Binder variants against a bacterial acyltransferase

How can a small protein cover a greasy helical surface while accommodating the lysines and arginines scattered around it? That is the problem this site on 1-acyl-sn-glycerol-3-phosphate acyltransferase from Mycoplasmopsis synoviae poses for a 90-residue minibinder. All structures and outcomes here are computed predictions, with no experiment behind them.

Target sequence: MKKLAVNITLKKIVFALPWFFRVLKIRKMAKNYKSNPETYSEKFRYNYLLKLCEKILRIYNIDLEVIGYENIEKGYGFIVPNHKSGIDPIVLIAALKNPSQEEGAENKFATFISKEEQSKILIKAMSLIDVVLIKRNDLRNSYEGLINFGNYVKNKKVYGVIFPEGTRVKGEALGEFKSGAFKIAKSNYLPIIPCAISNSADAFNSNRKKRLKVTVSFLSPLKPQSFMILENEAISNRVKELISKELHKNAN

Starting binder: MDSFTPAELPILEAAYEEGLRLVDFDDPFEVLFGLGLAILRAAGYNIQPAEVDDSDEPSEAARALLAEYADDDNDDPEALAALTRRFVRR

Structure prediction before any mutation:
């Protein structure tokens, strides 16, 4: 039945010319959006990026599995995932696609807070979904960025994704979780949705011969009523335990 | 498999070698854009790297090519190969 793993390098070459034009379109859209924010609706911009993320997953022979979509189906708040690969934001955006085949089913929307050190092309793409960029080692910029990100999530009633490790962590162990994600959730009185991204580390290996199954698991939300009285370290340890347990479950 | 002629293969091979130098990135947007640029340059289109790195406006050459791009939702491999052949042969 099929789904043979076509060579990733050949797919990149075959699809490269359309992607040249897609990037030019992204640049034009980003410029027009910056000059006139009303040019492109929220629904259009988020769904456009979602479609592009799906195309990228197909090029890299990635089969995305989503578990626990019901945990993000209603409401909004902060999604807190582990981070092992540059593919992780791409699989997260694709995972927001509503699995329902019913007419009128709407995808969920999420924005990100990320480091400023990204390619210029990627920065323009992220601007279409209002991603907040922070400067590494600039405490004032980081603080203002986190406040702006939290306000955006609350005001727009979309999800916000923050990687609590701050950067990708090599190896299988989870890195130290920064308290910023938990401070934002407390100050905005919004839930935390722990999220496990399984098996993404080999995503960009173009020599990979097999299809890669990446699993995104949206775990049960931690409601602010349950964590407002906890120290940030206790919240961090709980979230880390939940993610770690799910990662081990998915590995088998 | 038989989507490209023998005349098109050297251009694609040159673009492939260019892409190997770019493969160290884990940013698929930049990798795919760079490969597409390499294909166009190998096909003889005069597109400068600076036109695509820091500009919010594409060059006249890039805009002319963009105007020929009719459907950015088309994922049909045969249609995309045909599109690539048009630009490679010009």
């Amino acid at each position: 039945m099929k789904k043979l793993a076509v060579n990733i390098t050949l797919k990149k070459i075959v699809f490269a010319l359309p992607w040249f034009f897609r990037v030019l379109k992204i640049r034009k859209m980003a410029k027009n959006y910056k000059s006139n924010p009303e040019t492109y609706s929220e629904k259009f911009r988020y769904n456009y990026l979602l479609k592009l993320c799906e195309k990228i997953l197909r090029i890299y022979n990635i089969d995305l599995e989503v578990i626990g979509y019901e945990n993000i189906e209603k409401g909004y708040g902060f999604i807190v995932p582990n981070h092992k690969s540059g593919i992780d934001p791409i699989v997260l955006i694709a995972a927001l696609k509503n699995p329902s085949q019913e007419e009128g089913a709407e995808n969920k929307f999420a924005t990100f807070i990320s480091k400023e050190e990204q390619s210029k092309i990627l920065i323009k793409a992220m601007s279409l979904i209002d991603v907040v960029l922070i400067k590494r080692n600039d405490l004032r910029n980081s603080y203002e960025g986190l406040i702006n990100f939290g306000n955006y999530v609350k005001n727009k009633k979309v999800y916000g994704v923050i990687f609590p490790e701050g950067t990708r962590v090599k190896g299988e162990a989870l890195g130290e979780f920064k308290s910023g994600a938990f401070k934002i959730a407390k100050s905005n009185y919004l839930p935390i949705i722990p999220c496990a991204i399984s098996n993404s580390a080999d995503a960009f290996n173009s020599n990979r011969k097999k299809r890669l199954k990446v699993t995104v698991s949206f775990l049960s939300p931690l409601k602010p009523q349950s964590f407002m009285i906890l120290e940030n370290e206790a919240i961090s340890n709980r979230v880390k335990e939940l993610i770690s347990k799910e990662l081990h479950k998915n590995a088998n | 498999m038989d989507s490209f002629t023998p005349a098109e293969l050297p251009i694609l091979e040159a673009a492939y070698e260019e892409g190997l130098r770019l493969v160290d990135f884990d940013d698929p947007f930049e990798v795919l854009f760079g490969l597409g640029l390499a294909i166009l340059r190998a096909a003889g289109y005069n597109i400068q790297p600076a036109e695509v790195d820091d500009s919010d406006e594409p060059s006249e050459a890039a805009r002319a090519l963009l105007a020929e791009y009719a459907d950015d939702d088309n994922d049909d491999p045969e249609a995309l190969a045909a599109l690539t052949r048009r630009f490679v042969r010009r």

Each step is compared with the baseline, the best design so far.

1. Problem: Binder E30, in helix 2, rests against target S119 and I121. What follows from E to A at position 30? Solution: The modelled interface holds level, and the baseline stays. Alanine only grazes both residues, suggesting that the glutamate's contacts add little.

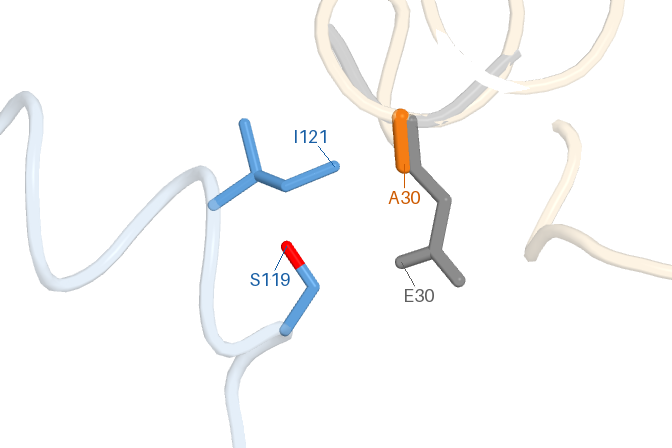
E to A at position 30 near target S119 and I121, with the old side chain gray, the new one orange and target residues blue. The close-ups each come from a single predicted structure, whose polar contacts are dashed; the text counts only contacts that most of the models share.

2. Problem: Binder F87, in helix 5, touches target L17 and F21. How does F to M at position 87 fare? Solution: Predicted binding is about the same, so F87 remains. Methionine keeps only L17, so the ring's contact with F21 seems dispensable.

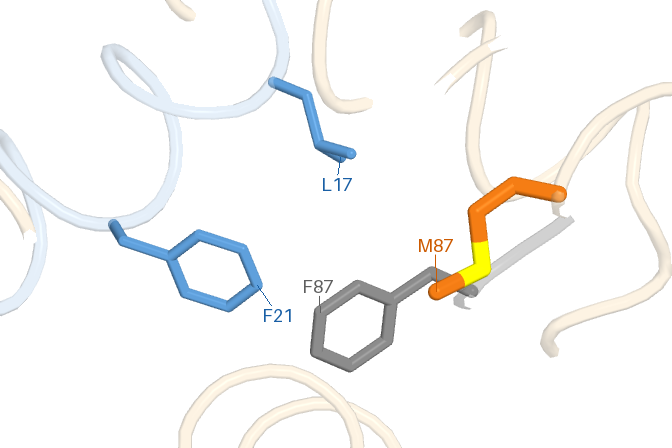
F to M at position 87, with target L17 and F21.

3. Problem: Binder D53, in helix 3, makes a backbone hydrogen bond to target R27, while L80, in helix 5, meets target F15 and P18. What about D to F at position 53 with L to S at position 80? Solution: The modelled interface improves greatly, and both replacements enter the baseline. F53 keeps the hydrogen bond and reaches target I121, S80 sits against V14 and F15, and binder L83 now covers P18. Added nonpolar burial or a closer fit of helix 5 could be responsible, but neither replacement is tested alone.

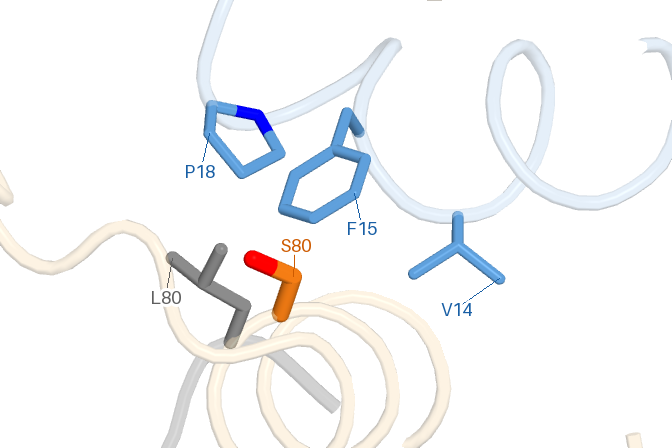
L to S at position 80, with target V14, F15 and P18.

4. Problem: Binder G36, in helix 2, skims target A16, L17 and F20. What does G to Y at position 36 do? Solution: This is a far poorer predicted binder and is dropped. Tyrosine presses on those residues, while binder L37 loses target F20. The ring probably crowds closely fitted helices.

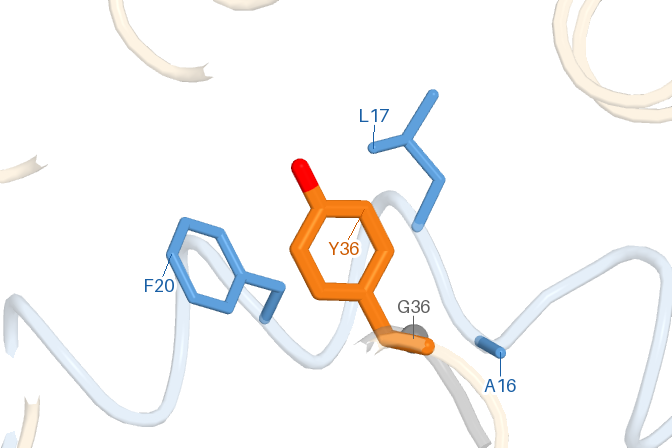
G to Y at position 36, with target A16, L17 and F20.

5. Problem: Binder loop residue D71 has no stable partner, and L83, in helix 5, covers target P18. What comes of D to L at position 71 with L to N at position 83? Solution: The modelled interface deteriorates sharply, and neither is kept. The binder shifts, with L71 meeting target F21 and R22 and N83 making no lasting contact. Losing the nonpolar cover on P18 may be costly, though the two effects cannot be separated.

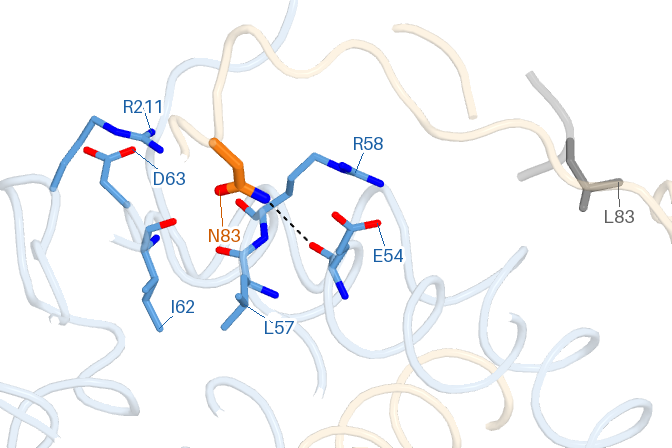
L to N at position 83, with the old binder superimposed on the new pose and target E54, L57 and R58 among the residues drawn.

6. Problem: Binder E13, in helix 1, has no persistent target contact. Does E to R at position 13 matter? Solution: The two are comparable by the score, and E13 stays. Arginine also finds no partner, which may explain why charge reversal is tolerated.

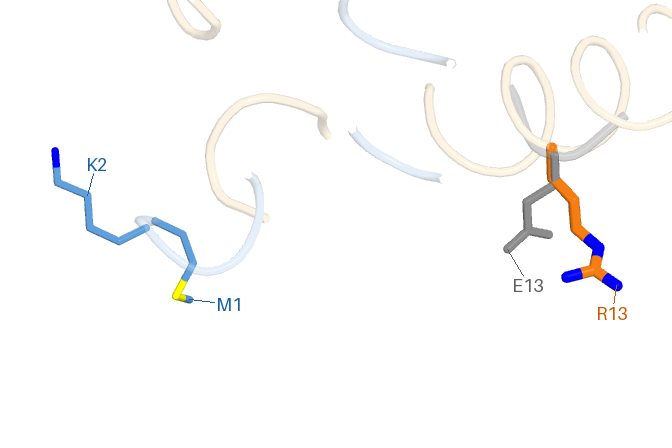
E to R at position 13, with target M1 and K2.

7. Problem: In the binder's loops, D27 hydrogen-bonds to target S119 and touches L122, while Q48 lacks a regular partner. What happens with D to E at position 27 and Q to S at position 48? Solution: Predicted binding hardly moves, and the baseline stands. E27 keeps both partners and S48 remains unengaged, so the longer acid apparently does the same job.

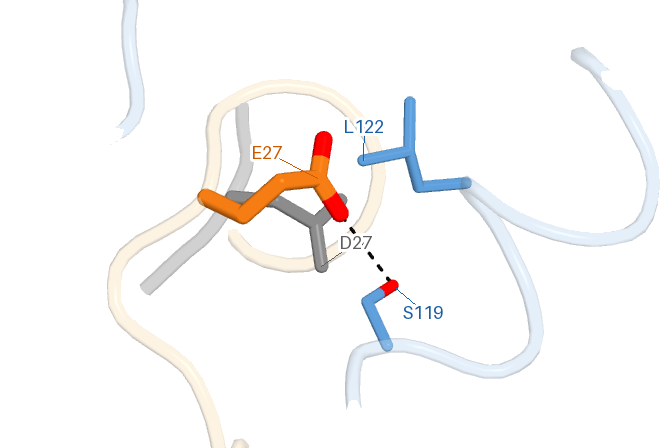
D to E at position 27, with target S119 and L122.

8. Problem: Binder S3, in the opening loop, makes no consistent target contact. What is the effect of S to Y at position 3? Solution: The variant is superior by the score and becomes the baseline. Y3 has no settled partner in this model either, although binder L35 gains target I13 and A16. The contacts offer no direct explanation.

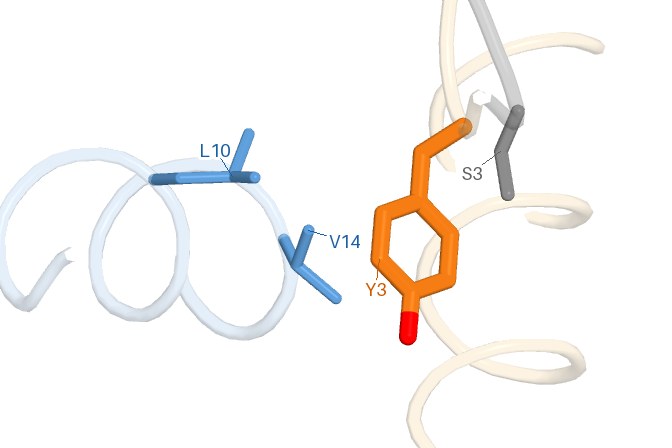
S to Y at position 3, with target L10 and V14.

9. Problem: Binder Y16, in helix 1, lies against target T9, K12 and I13, and S80 against V14 and F15. How do Y to F at position 16 and S to L at position 80 fare? Solution: The pair gives a poorer predicted binder and is set aside. F16 loses K12, and L80 trades V14 for P18, which binder L83 relinquishes. Either the missing tyrosine hydroxyl or the added bulk in helix 5 could be responsible.

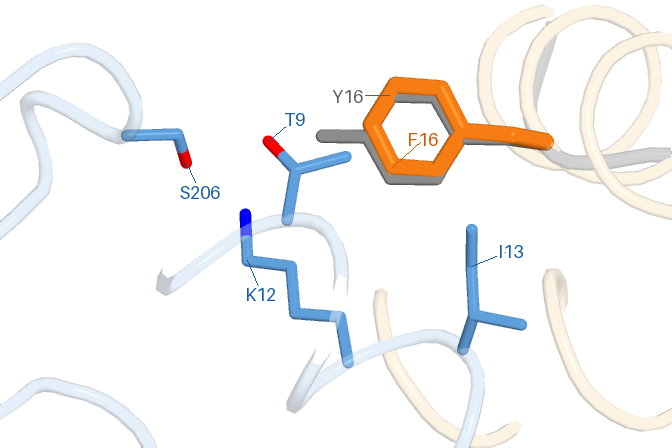
Y to F at position 16, with target T9, K12, I13 and S206.

10. Problem: Binder F29, in helix 2, nestles among target W19, I26, I56, L122 and A125. What follows from F to D at position 29? Solution: The modelled interface deteriorates, so F29 stays. Aspartate touches only W19 and I121, and binder D27 loses its hydrogen bond to target S119. A short, charged side chain probably suits this oily pocket badly.

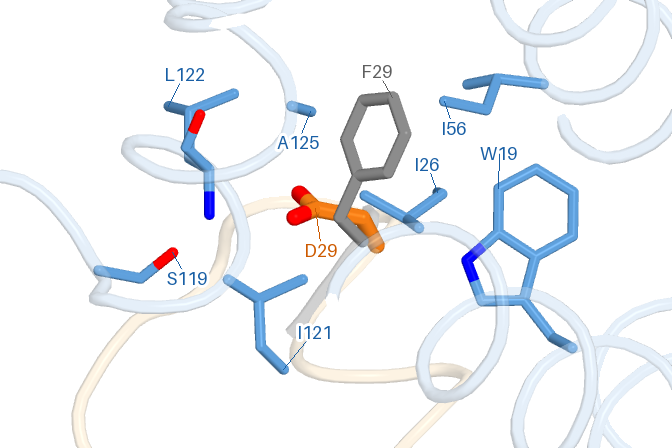
F to D at position 29, with target residues including W19, I26, I56 and L122.

11. Problem: Binder L66, in helix 4, leans on target F21. What does L to R at position 66 bring? Solution: It is inferior by the score and is not retained. Arginine scarcely reaches F21, and binder D56 loses salt bridges to target R27 and K124. Positive charge is plausibly unwelcome on a nonpolar patch flanked by lysines.

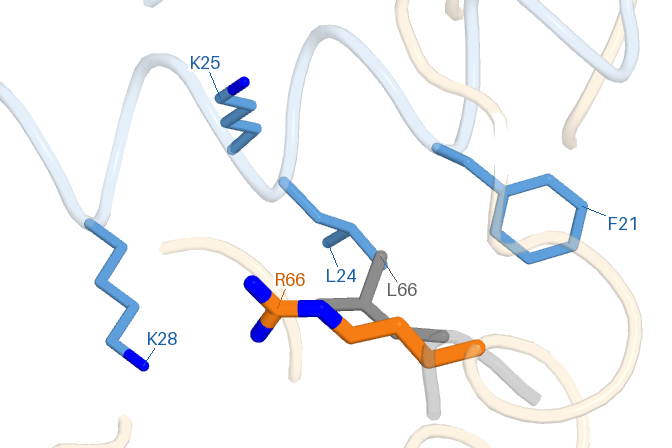
L to R at position 66, with target F21, L24, K25 and K28.

12. Problem: Binder loop residue D72 makes a backbone hydrogen bond to target R22. What about D to Y at position 72? Solution: A better predicted binder results and takes over as the baseline. Y72 lies on target P18, and binder E13 gains contacts with target K2 and K3. Aromatic rings often pair well with proline, which may explain the gain, though the distant adjustments could contribute.

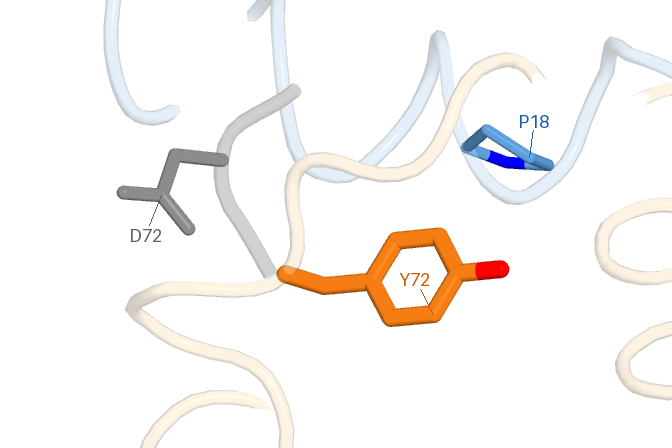
D to Y at position 72 near target P18, with the old binder superimposed on the new pose.

13. Problem: Binder L35, in helix 2, touches target K12, while A62, in helix 4, has no firm contact. What comes of L to I at position 35 with A to L at position 62? Solution: The modelled interface is about as good as before, and neither is adopted. I35 adds target A16 and L62 reaches F20 and L24, but binder E13 lets go of K2 and K3. Gains and losses may cancel.

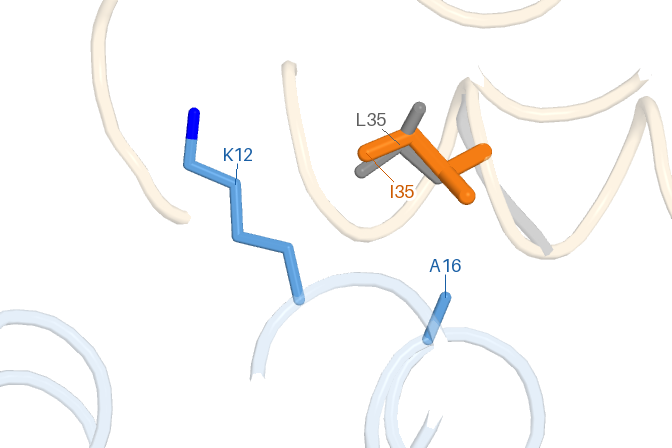
L to I at position 35, with target K12 and A16.

14. Problem: Binder Y69, in helix 4, contacts target F21, and S80 adjoins V14 and F15. What happens with Y to M at position 69 and S to E at position 80? Solution: By the score this variant is far inferior, so the baseline holds. M69 retains F21, while E80 meets F15 and P18 and forms salt bridges with target R22 and K55. These may not repay placing a charge against nonpolar residues, but losing the ring at 69 could also matter.

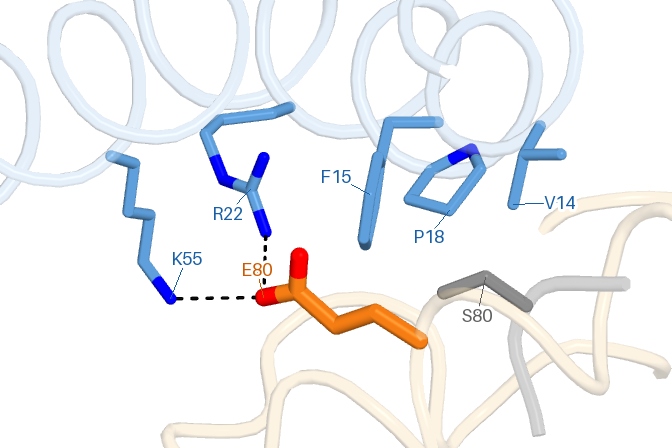
S to E at position 80, with target V14, F15, P18, R22 and K55.

15. Problem: Binder F33, in helix 2, spans target F20, V23, L24 and I121. How does F to V at position 33 fare? Solution: The modelled interface deteriorates, and F33 is kept. Valine holds only F20 and V23, and is presumably too short to bridge to the target helix carrying I121.

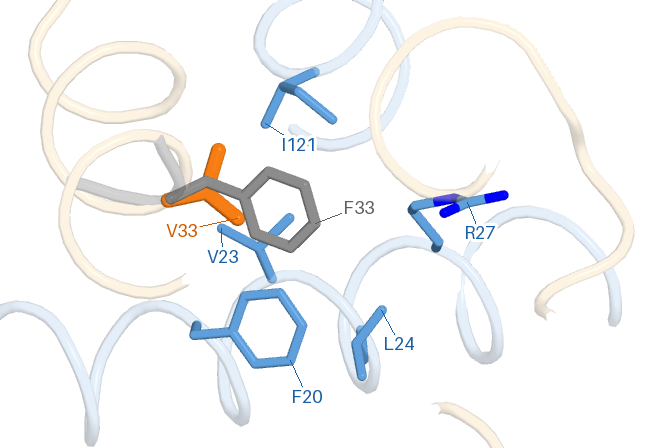
F to V at position 33, with target F20, V23, L24, R27 and I121.

The best design comes from step 12. It carries Y3, F53, Y72 and S80 and is a far better predicted binder than the start.

Final sequence: MDYFTPAELPILEAAYEEGLRLVDFDDPFEVLFGLGLAILRAAGYNIQPAEVFDSDEPSEAARALLAEYADYDNDDPEASAALTRRFVRR

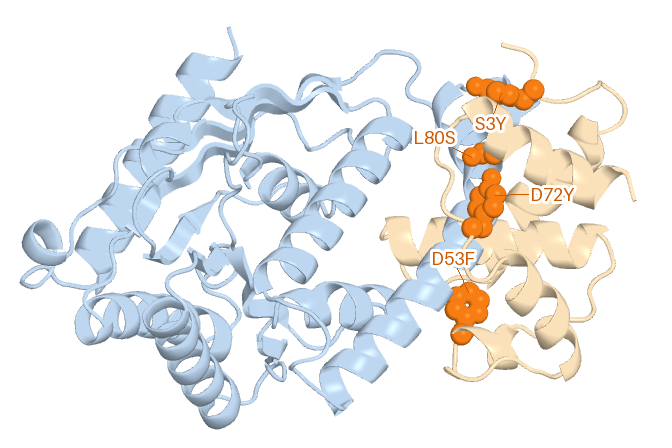
The whole final complex, with the target pale blue, the binder pale orange and side chains that differ from the start as orange spheres.

What does this target want? The predictions favor a nonpolar core on binder helix 2, with large aromatics at 29 and 33 facing the surface around target W19 and F20, and glycine rather than a bulky ring at 36. Around that core they favor leucine over arginine at 66, tyrosine at 72 against target P18, and tyrosine at 3, which touches target L10 and V14 in the final model. Phenylalanine at 53, a small serine at 80 and leucine at 83 are supported only by paired replacements.

At the rim, binder acids at 54, 57, 73 and 75 meet target lysines and arginine, although extra salt bridges or packing do not guarantee a gain. The predictions argue against putting charge on the oily patches, shrinking the central aromatics or adding bulk where the helices already lie close.